# Nanobody design against a Cro/C1-type HTH domain

The target is a Cro/C1-type HTH DNA-binding domain-containing protein from Eubacteriales.

Target sequence: MSRTSEYKKEHDTKNIFYVKKYGKMHVCLAEIIERKHMTRNALARATDTRFEVVKKWYDDSITSIDLDVLARFCYVLDCKPEDLIKYQIEES

Starting nanobody, numbered sequentially along the chain: QVQLQESGGGLVQAGGSLRLSCAASGNISSIRSRGWYRQAPGKEREFVAAILAVDLTNYADSVKGRFTISRDNAKNTVYLQMNSLKPEDTAVYYCASGLPKYWGQGTQVTVSS

Predicted complex (target, then binder):
Amino acid sequence: MSRTSEYKKEHDTKNIFYVKKYGKMHVCLAEIIERKHMTRNALARATDTRFEVVKKWYDDSITSIDLDVLARFCYVLDCKPEDLIKYQIEES
Amino acid sequence: QVQLQESGGGLVQAGGSLRLSCAASGNISSIRSRGWYRQAPGKEREFVAAILAVDLTNYADSVKGRFTISRDNAKNTVYLQMNSLKPEDTAVYYCASGLPKYWGQGTQVTVSS
């Protein structure tokens, strides 16, 4: 009978988000407004939202979401939040 | 569930006008937009016009200045006024709503020279 090493790694597992690939949120605004044949400028005007904000959504480069902006986009585009933002887990 | 019914299609001479209607029924509170698409024989379905929740309108370049989309919320109906019609406008015209999610059955528009 053999024994393995007695050393154990001590690891703070409470913060798994440092070490795991848990996926990314994908913002689908570009696909939706293309399907609606709508411009970013038109959406910005219709939702009283600054063009630079719409552009970040379009480029899938936002890191936080203003819920009022989300609601305005859903209202004008006639869609639901799940059409605009999607969780994609990464395959390892 | 939403049902869309087109009407107003027919045969018209080039240069003429036609008005299409798209009446909605069912769970109409779940939709805030309507659009028109068309498909000519042997061609892909193409966008024509749309009207969104804040009366924002958009048109395909090929119909700008000739077609006008409008909405009557009391009747849950969207209209497409088609002026200065050309033989190239000949197609089946479909009403759609959502992303689109709901489609009508289509109405034939034929423009003769």

All structures and effects described here are computed, and none has been measured by experiment.

## CDR1 and CDR3 near target D78

Step 1, the replacement S33E in CDR1, is likely a setback relative to the starting design, which serves as the reference. Binder S33 hydrogen-bonds to target K36 and D78, and also meets D78 through its backbone and by packing. With glutamate, the complex has no reliable predicted arrangement. An acid beside D78 may be costly in this setting, although the nearby lysine could in principle offset it.

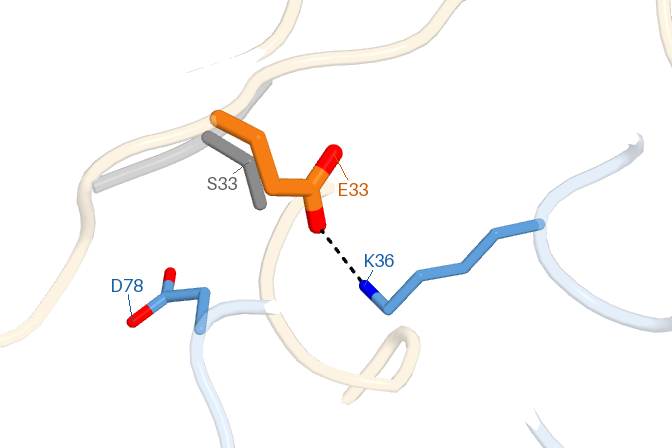
S33E beside target K36 and D78, with the old side chain in gray, the new one in orange and target residues in blue. These views use one predicted model apiece and draw its polar contacts as dashes; the text follows the consensus of the predictions, so the two can differ.

Step 2, S97K in CDR3, is predicted to weaken affinity for the target. Binder S97 only grazes target D78. A lysine might seem a natural partner for that aspartate, but the variant cannot be placed on the target with confidence. The slight original contact does not explain why.

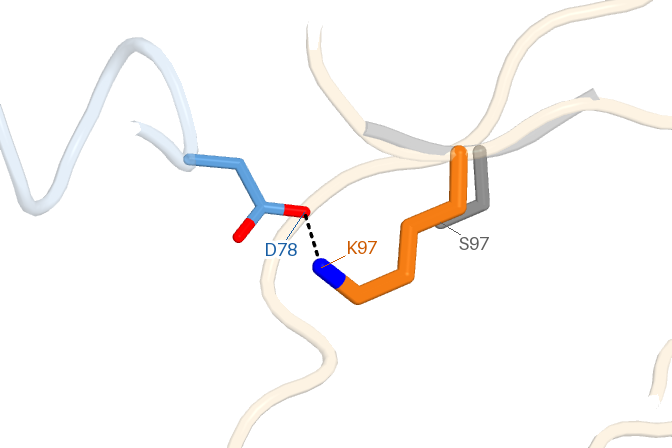
S97K shown with target D78.

Step 3 makes the replacement I31F in CDR1, and the computed consequence for complex formation is a loss. Binder I31 is also at the fringe of target D78, and phenylalanine leaves the binding mode uncertain. With so little direct contact at stake, the ring may instead disturb the shape of the loop.

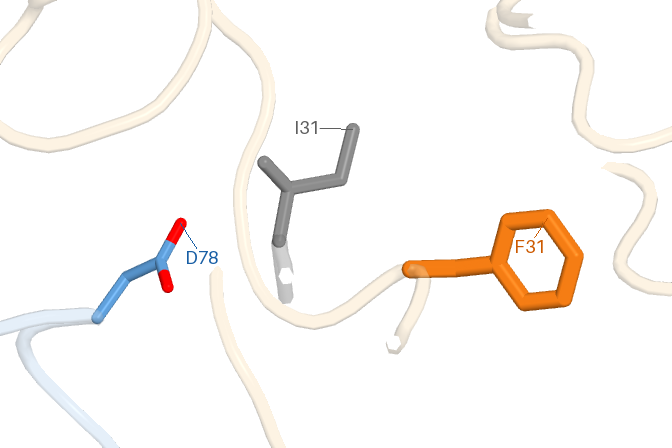
I31F near target D78, with the variant laid onto the earlier design's pose.

Step 4, R32S, is likely a change for the worse. Binder R32 hydrogen-bonds to the backbone of target C74 and Y75, packs against Y75 and D78, and holds D78 through a salt bridge and a backbone hydrogen bond. No dependable complex emerges with serine, which presumably lacks both the reach and the charge to take over.

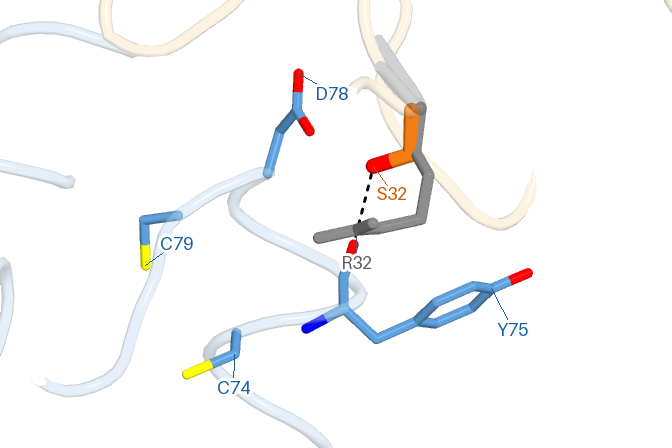
R32S with target C74, Y75, D78 and C79.

Step 5, R32P, lowers the predicted affinity and likewise yields no convincing pose. Proline removes the charged side chain and the backbone NH, and it constrains the loop. Together, the serine and proline results suggest that this site depends on arginine's long, hydrogen-bonding side chain. The starting design remains the reference.

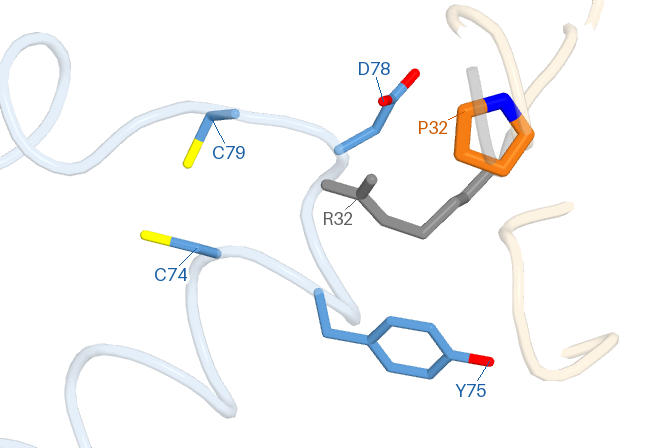
R32P with target C74, Y75, D78 and C79.

## The surface around target R35 and K36

Step 6 combines N58T in CDR2 with P100E in CDR3, and the modelled effect on complex formation is a large gain. Binder N58 hydrogen-bonds to the backbone of target H37, whereas T58 bonds to the backbone of K36 and packs against H37 and M38. Binder P100 hardly reaches target R35, while E100 forms a salt bridge with it.

The surroundings change too: binder F47 and L52 now pack against target K36, and binder S33 loses its hydrogen bond to that lysine. Both new side chains suit their neighbors chemically, but their contributions cannot be separated here. The double variant becomes the reference.

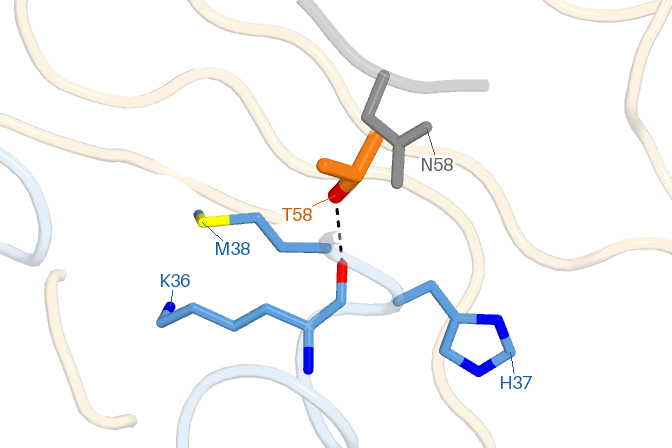
N58T with target K36, H37 and M38.

Step 7, L99F in CDR3, is likely a major setback. Binder L99 lies against target I32, C79 and D83, and with phenylalanine the complex is no longer modelled with confidence. Both residues are hydrophobic, so shape is the more plausible cause: a broad, rigid ring may not fit where the branched leucine does.

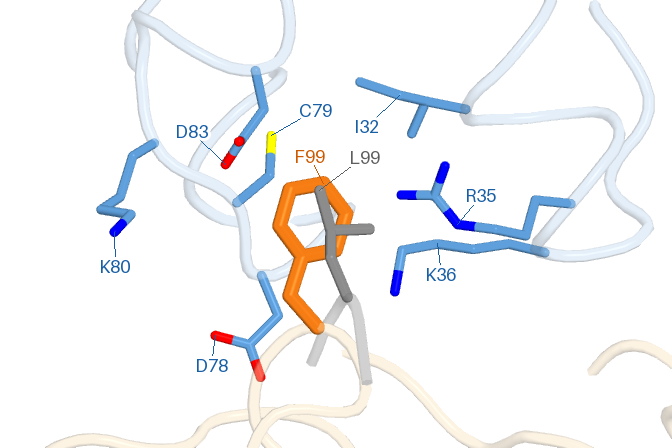
L99F among target I32, R35, K36, D78, C79, K80 and D83.

Step 8, L52F in CDR2 together with E100P, leaves predicted affinity about as it is. Binder F52 packs against target K36 and M38, as leucine does. Returning to P100 removes the salt bridge to target R35 and supplies no lasting contact. Binder F47, A53 and L99 also lose their packing against target K36, V76 and I32, respectively. Either the salt bridge matters little or the new ring compensates for its loss. The reference keeps L52 and E100.

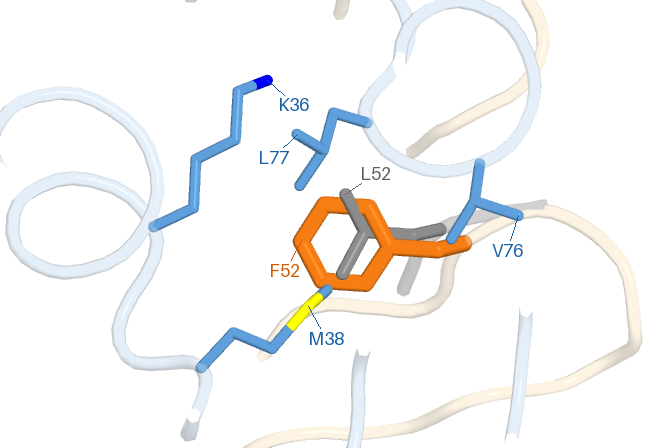
L52F with target K36, M38, V76 and L77.

Step 9 makes the replacement L52Y alone, with a computed gain in complex formation. Tyrosine preserves the packing against target K36 and M38. Binder framework residue Y37 acquires a hydrogen bond to K36, while binder A53 loses contact with target V76. The ring may support the lysine's aliphatic stem and help position its tip, though Y52 shows no hydrogen bond of its own to the target. Y52 joins the reference.

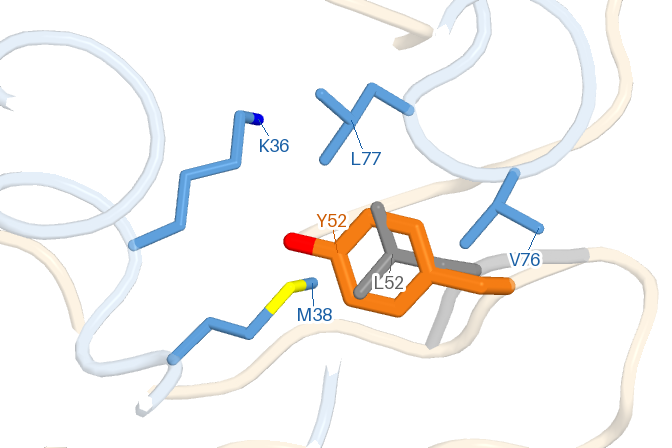
L52Y with target K36, M38, V76 and L77.

Step 10, S33E on the current reference, is likely an improvement. Binder E33 forms a salt bridge with target K36. It keeps the backbone hydrogen bond and packing with target D78, but trades serine's side-chain hydrogen bond for an unfavorable approach between like charges. The backbone of binder G98 also lets go of K36.

The same replacement scores as a predicted loss in step 1, so context matters. In the starting design, S33 already bonds to K36. By this step that bond is gone and other binder residues surround the lysine, perhaps holding it where glutamate can pair with it and outweigh the repulsion from D78. E33 is carried forward.

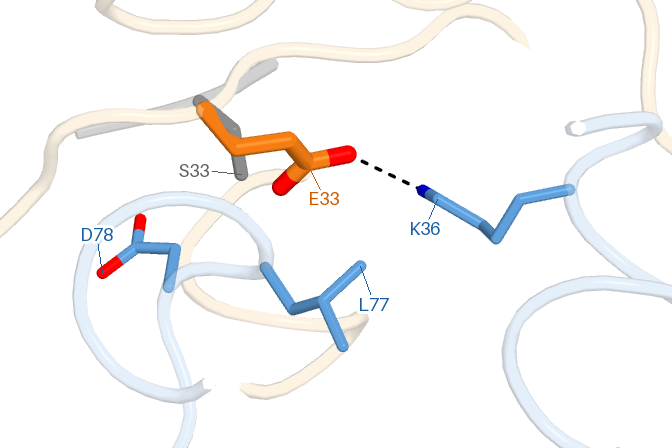
S33E with target K36, L77 and D78.

## CDR2 and CDR3 along the sides of the interface

Step 11, T58I, is predicted to weaken affinity sharply. Isoleucine retains the packing against target H37 and M38 but loses threonine's hydrogen bond to the K36 backbone. Elsewhere, binder E100 gains packing against target R35, and binder G98 loses a backbone hydrogen bond that it makes to target D78 in the reference. Since threonine and isoleucine are both beta-branched, the comparison points to the hydroxyl, and possibly the smaller size, as what suits this position.

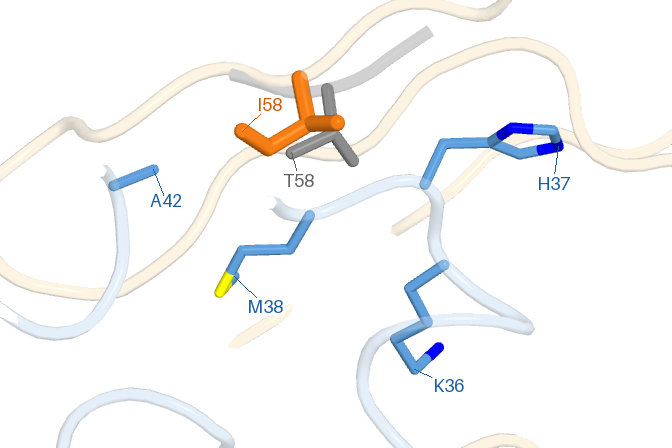
T58I with target K36, H37, M38 and A42.

Step 12 introduces L56E in CDR2, and the expected consequence for complex formation is a large loss. Binder L56 rests on target M38. Glutamate leaves it to pack against target A42, R45 and A46 and to form a salt bridge with R45. Binder Y37 gains packing against target H37, Y52 bonds to the K36 backbone, and A53 regains V76.

However, binder E33 loses its packing and backbone hydrogen bond with target D78, and binder Y37 loses its bond to target K36. The new salt bridge, probably exposed to solvent, seems poor compensation for leaving the methionine and loosening the center of the interface.

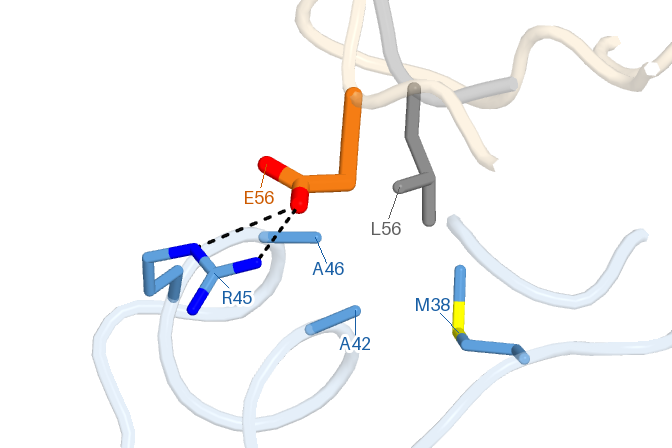
L56E with target M38, A42, R45 and A46.

Step 13, L56W with K101R in CDR3, is likely a severe setback. In the reference, binder L56 packs against target M38, and binder K101 sits near the like-charged target K80. The variant has no trustworthy pose. Tryptophan may crowd the methionine, and arginine retains the positive charge near K80, but neither replacement can be blamed individually.

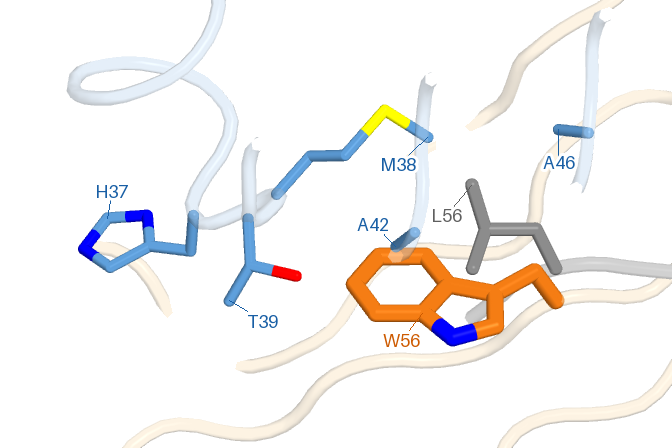
L56W with target H37, M38, T39, A42 and A46.

Step 14, Y59K in CDR2, leaves the predicted affinity essentially unchanged. Tyrosine and lysine alike only brush target H37. Tolerance of such different side chains suggests that binder position 59 lies largely outside the interface. The reference keeps Y59.

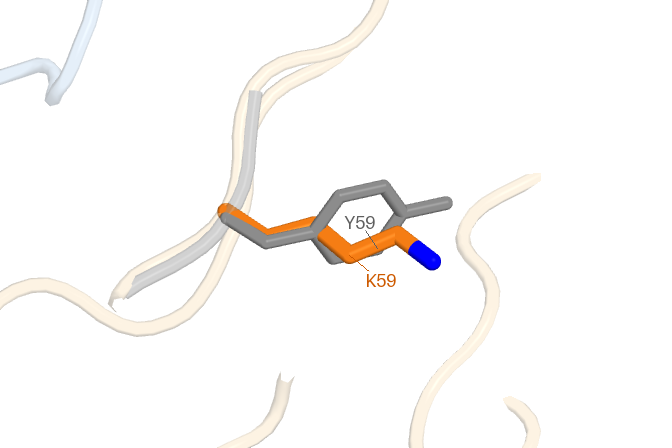
Y59K, with no target residue close enough to be drawn.

Step 15 pairs L56Y with G98N in CDR3, and the modelled result is a large loss in complex formation. The reference uses binder L56 to pack against target M38 and the backbone of binder G98 to bond to target D78. The variant finds no well-defined placement. Tyrosine could be too bulky, or asparagine could disrupt a close backbone approach that glycine allows. As in step 13, the second replacement prevents a clean verdict on an aromatic residue at 56.

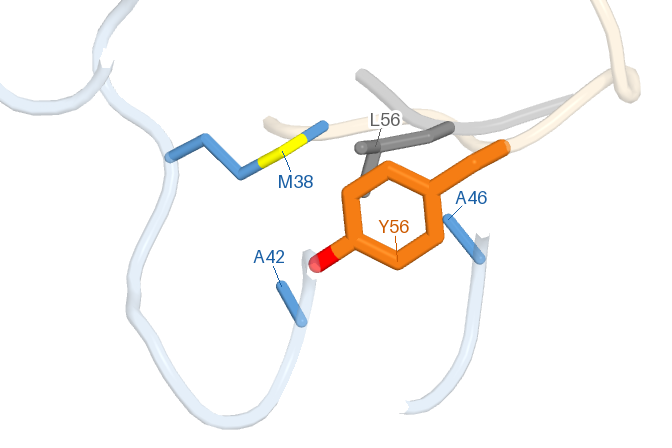
L56Y with target M38, A42 and A46.

Step 16, V54D in CDR2, is likely a setback. Binder V54 packs against target V76 in the reference, while aspartate makes no persistent contact with the target. A short, charged side chain probably prefers water to this nonpolar surface, leaving the hydrophobic contact unreplaced.

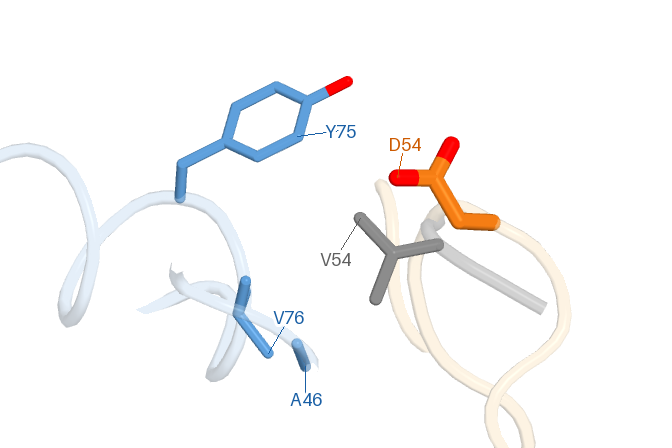
V54D with target A46, Y75 and V76.

Step 17, E100R, is predicted to weaken affinity greatly. Binder E100 forms a salt bridge with target R35, and reversing the charge leaves the complex without a credible pose. Repulsion from R35, in a region that also holds target K36 and K80, is a reasonable explanation. Since proline is tolerated alongside L52F in step 8, the evidence against a positive charge here is stronger than the evidence that an acid is essential.

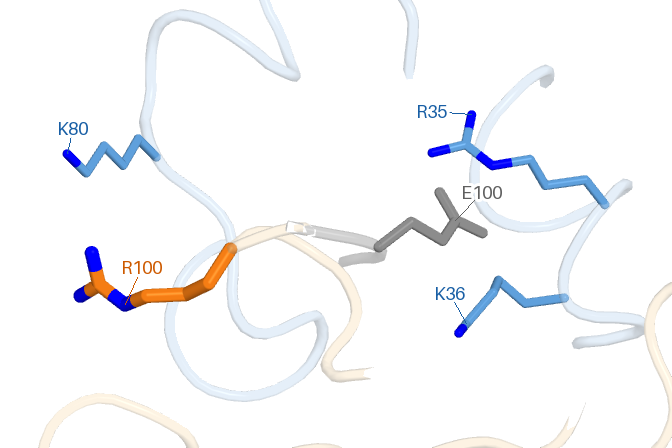
E100R near target R35, K36 and K80, with the variant laid onto the earlier design's pose.

## The assembled interface

The best design overall is the reference from step 10, carrying S33E, L52Y, N58T and P100E. Its interface is modelled with confidence, and it is predicted to bind far better than the starting nanobody.

Final sequence: QVQLQESGGGLVQAGGSLRLSCAASGNISSIRERGWYRQAPGKEREFVAAIYAVDLTTYADSVKGRFTISRDNAKNTVYLQMNSLKPEDTAVYYCASGLEKYWGQGTQVTVSS

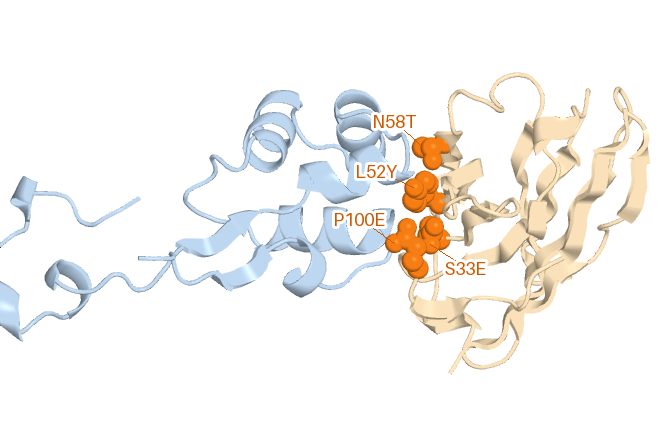
The whole final complex, with the target in pale blue, the binder in pale orange and the side chains that differ from the start as orange spheres.

The predictions favor a binder organized around target K36 and D78. K36 takes an acid at binder position 33, a hydrogen bond from framework Y37, and aromatic packing from F47 and Y52. Its backbone is best met by a small hydroxyl-bearing residue, T58, which also packs against target H37 and M38. The acid at 33 is favored only in the later setting, with T58, E100 and Y52 present. Target D78 calls for arginine at binder position 32, which also reaches the backbone of target C74 and Y75, with support from the backbones of binder residues 33 and 98.

Around this polar center, the predictions favor modest hydrophobic side chains: binder L56 on target M38, V54 on V76, A53 on Y75, and L99 against I32, C79 and D83. Glutamate at binder position 100 complements target R35, although its individual benefit is unresolved. Binder position 59 tolerates lysine as well as tyrosine.

The changes to avoid are loss of binder R32 or the T58 hydroxyl, acids at 54 or 56, positive charges at 97 or 100, and phenylalanine at 31 or 99. Large aromatics at 56 are suspect but appear only alongside other replacements. A new salt bridge at the edge is not expected to help if it comes at the cost of the contacts with target K36, M38 and D78.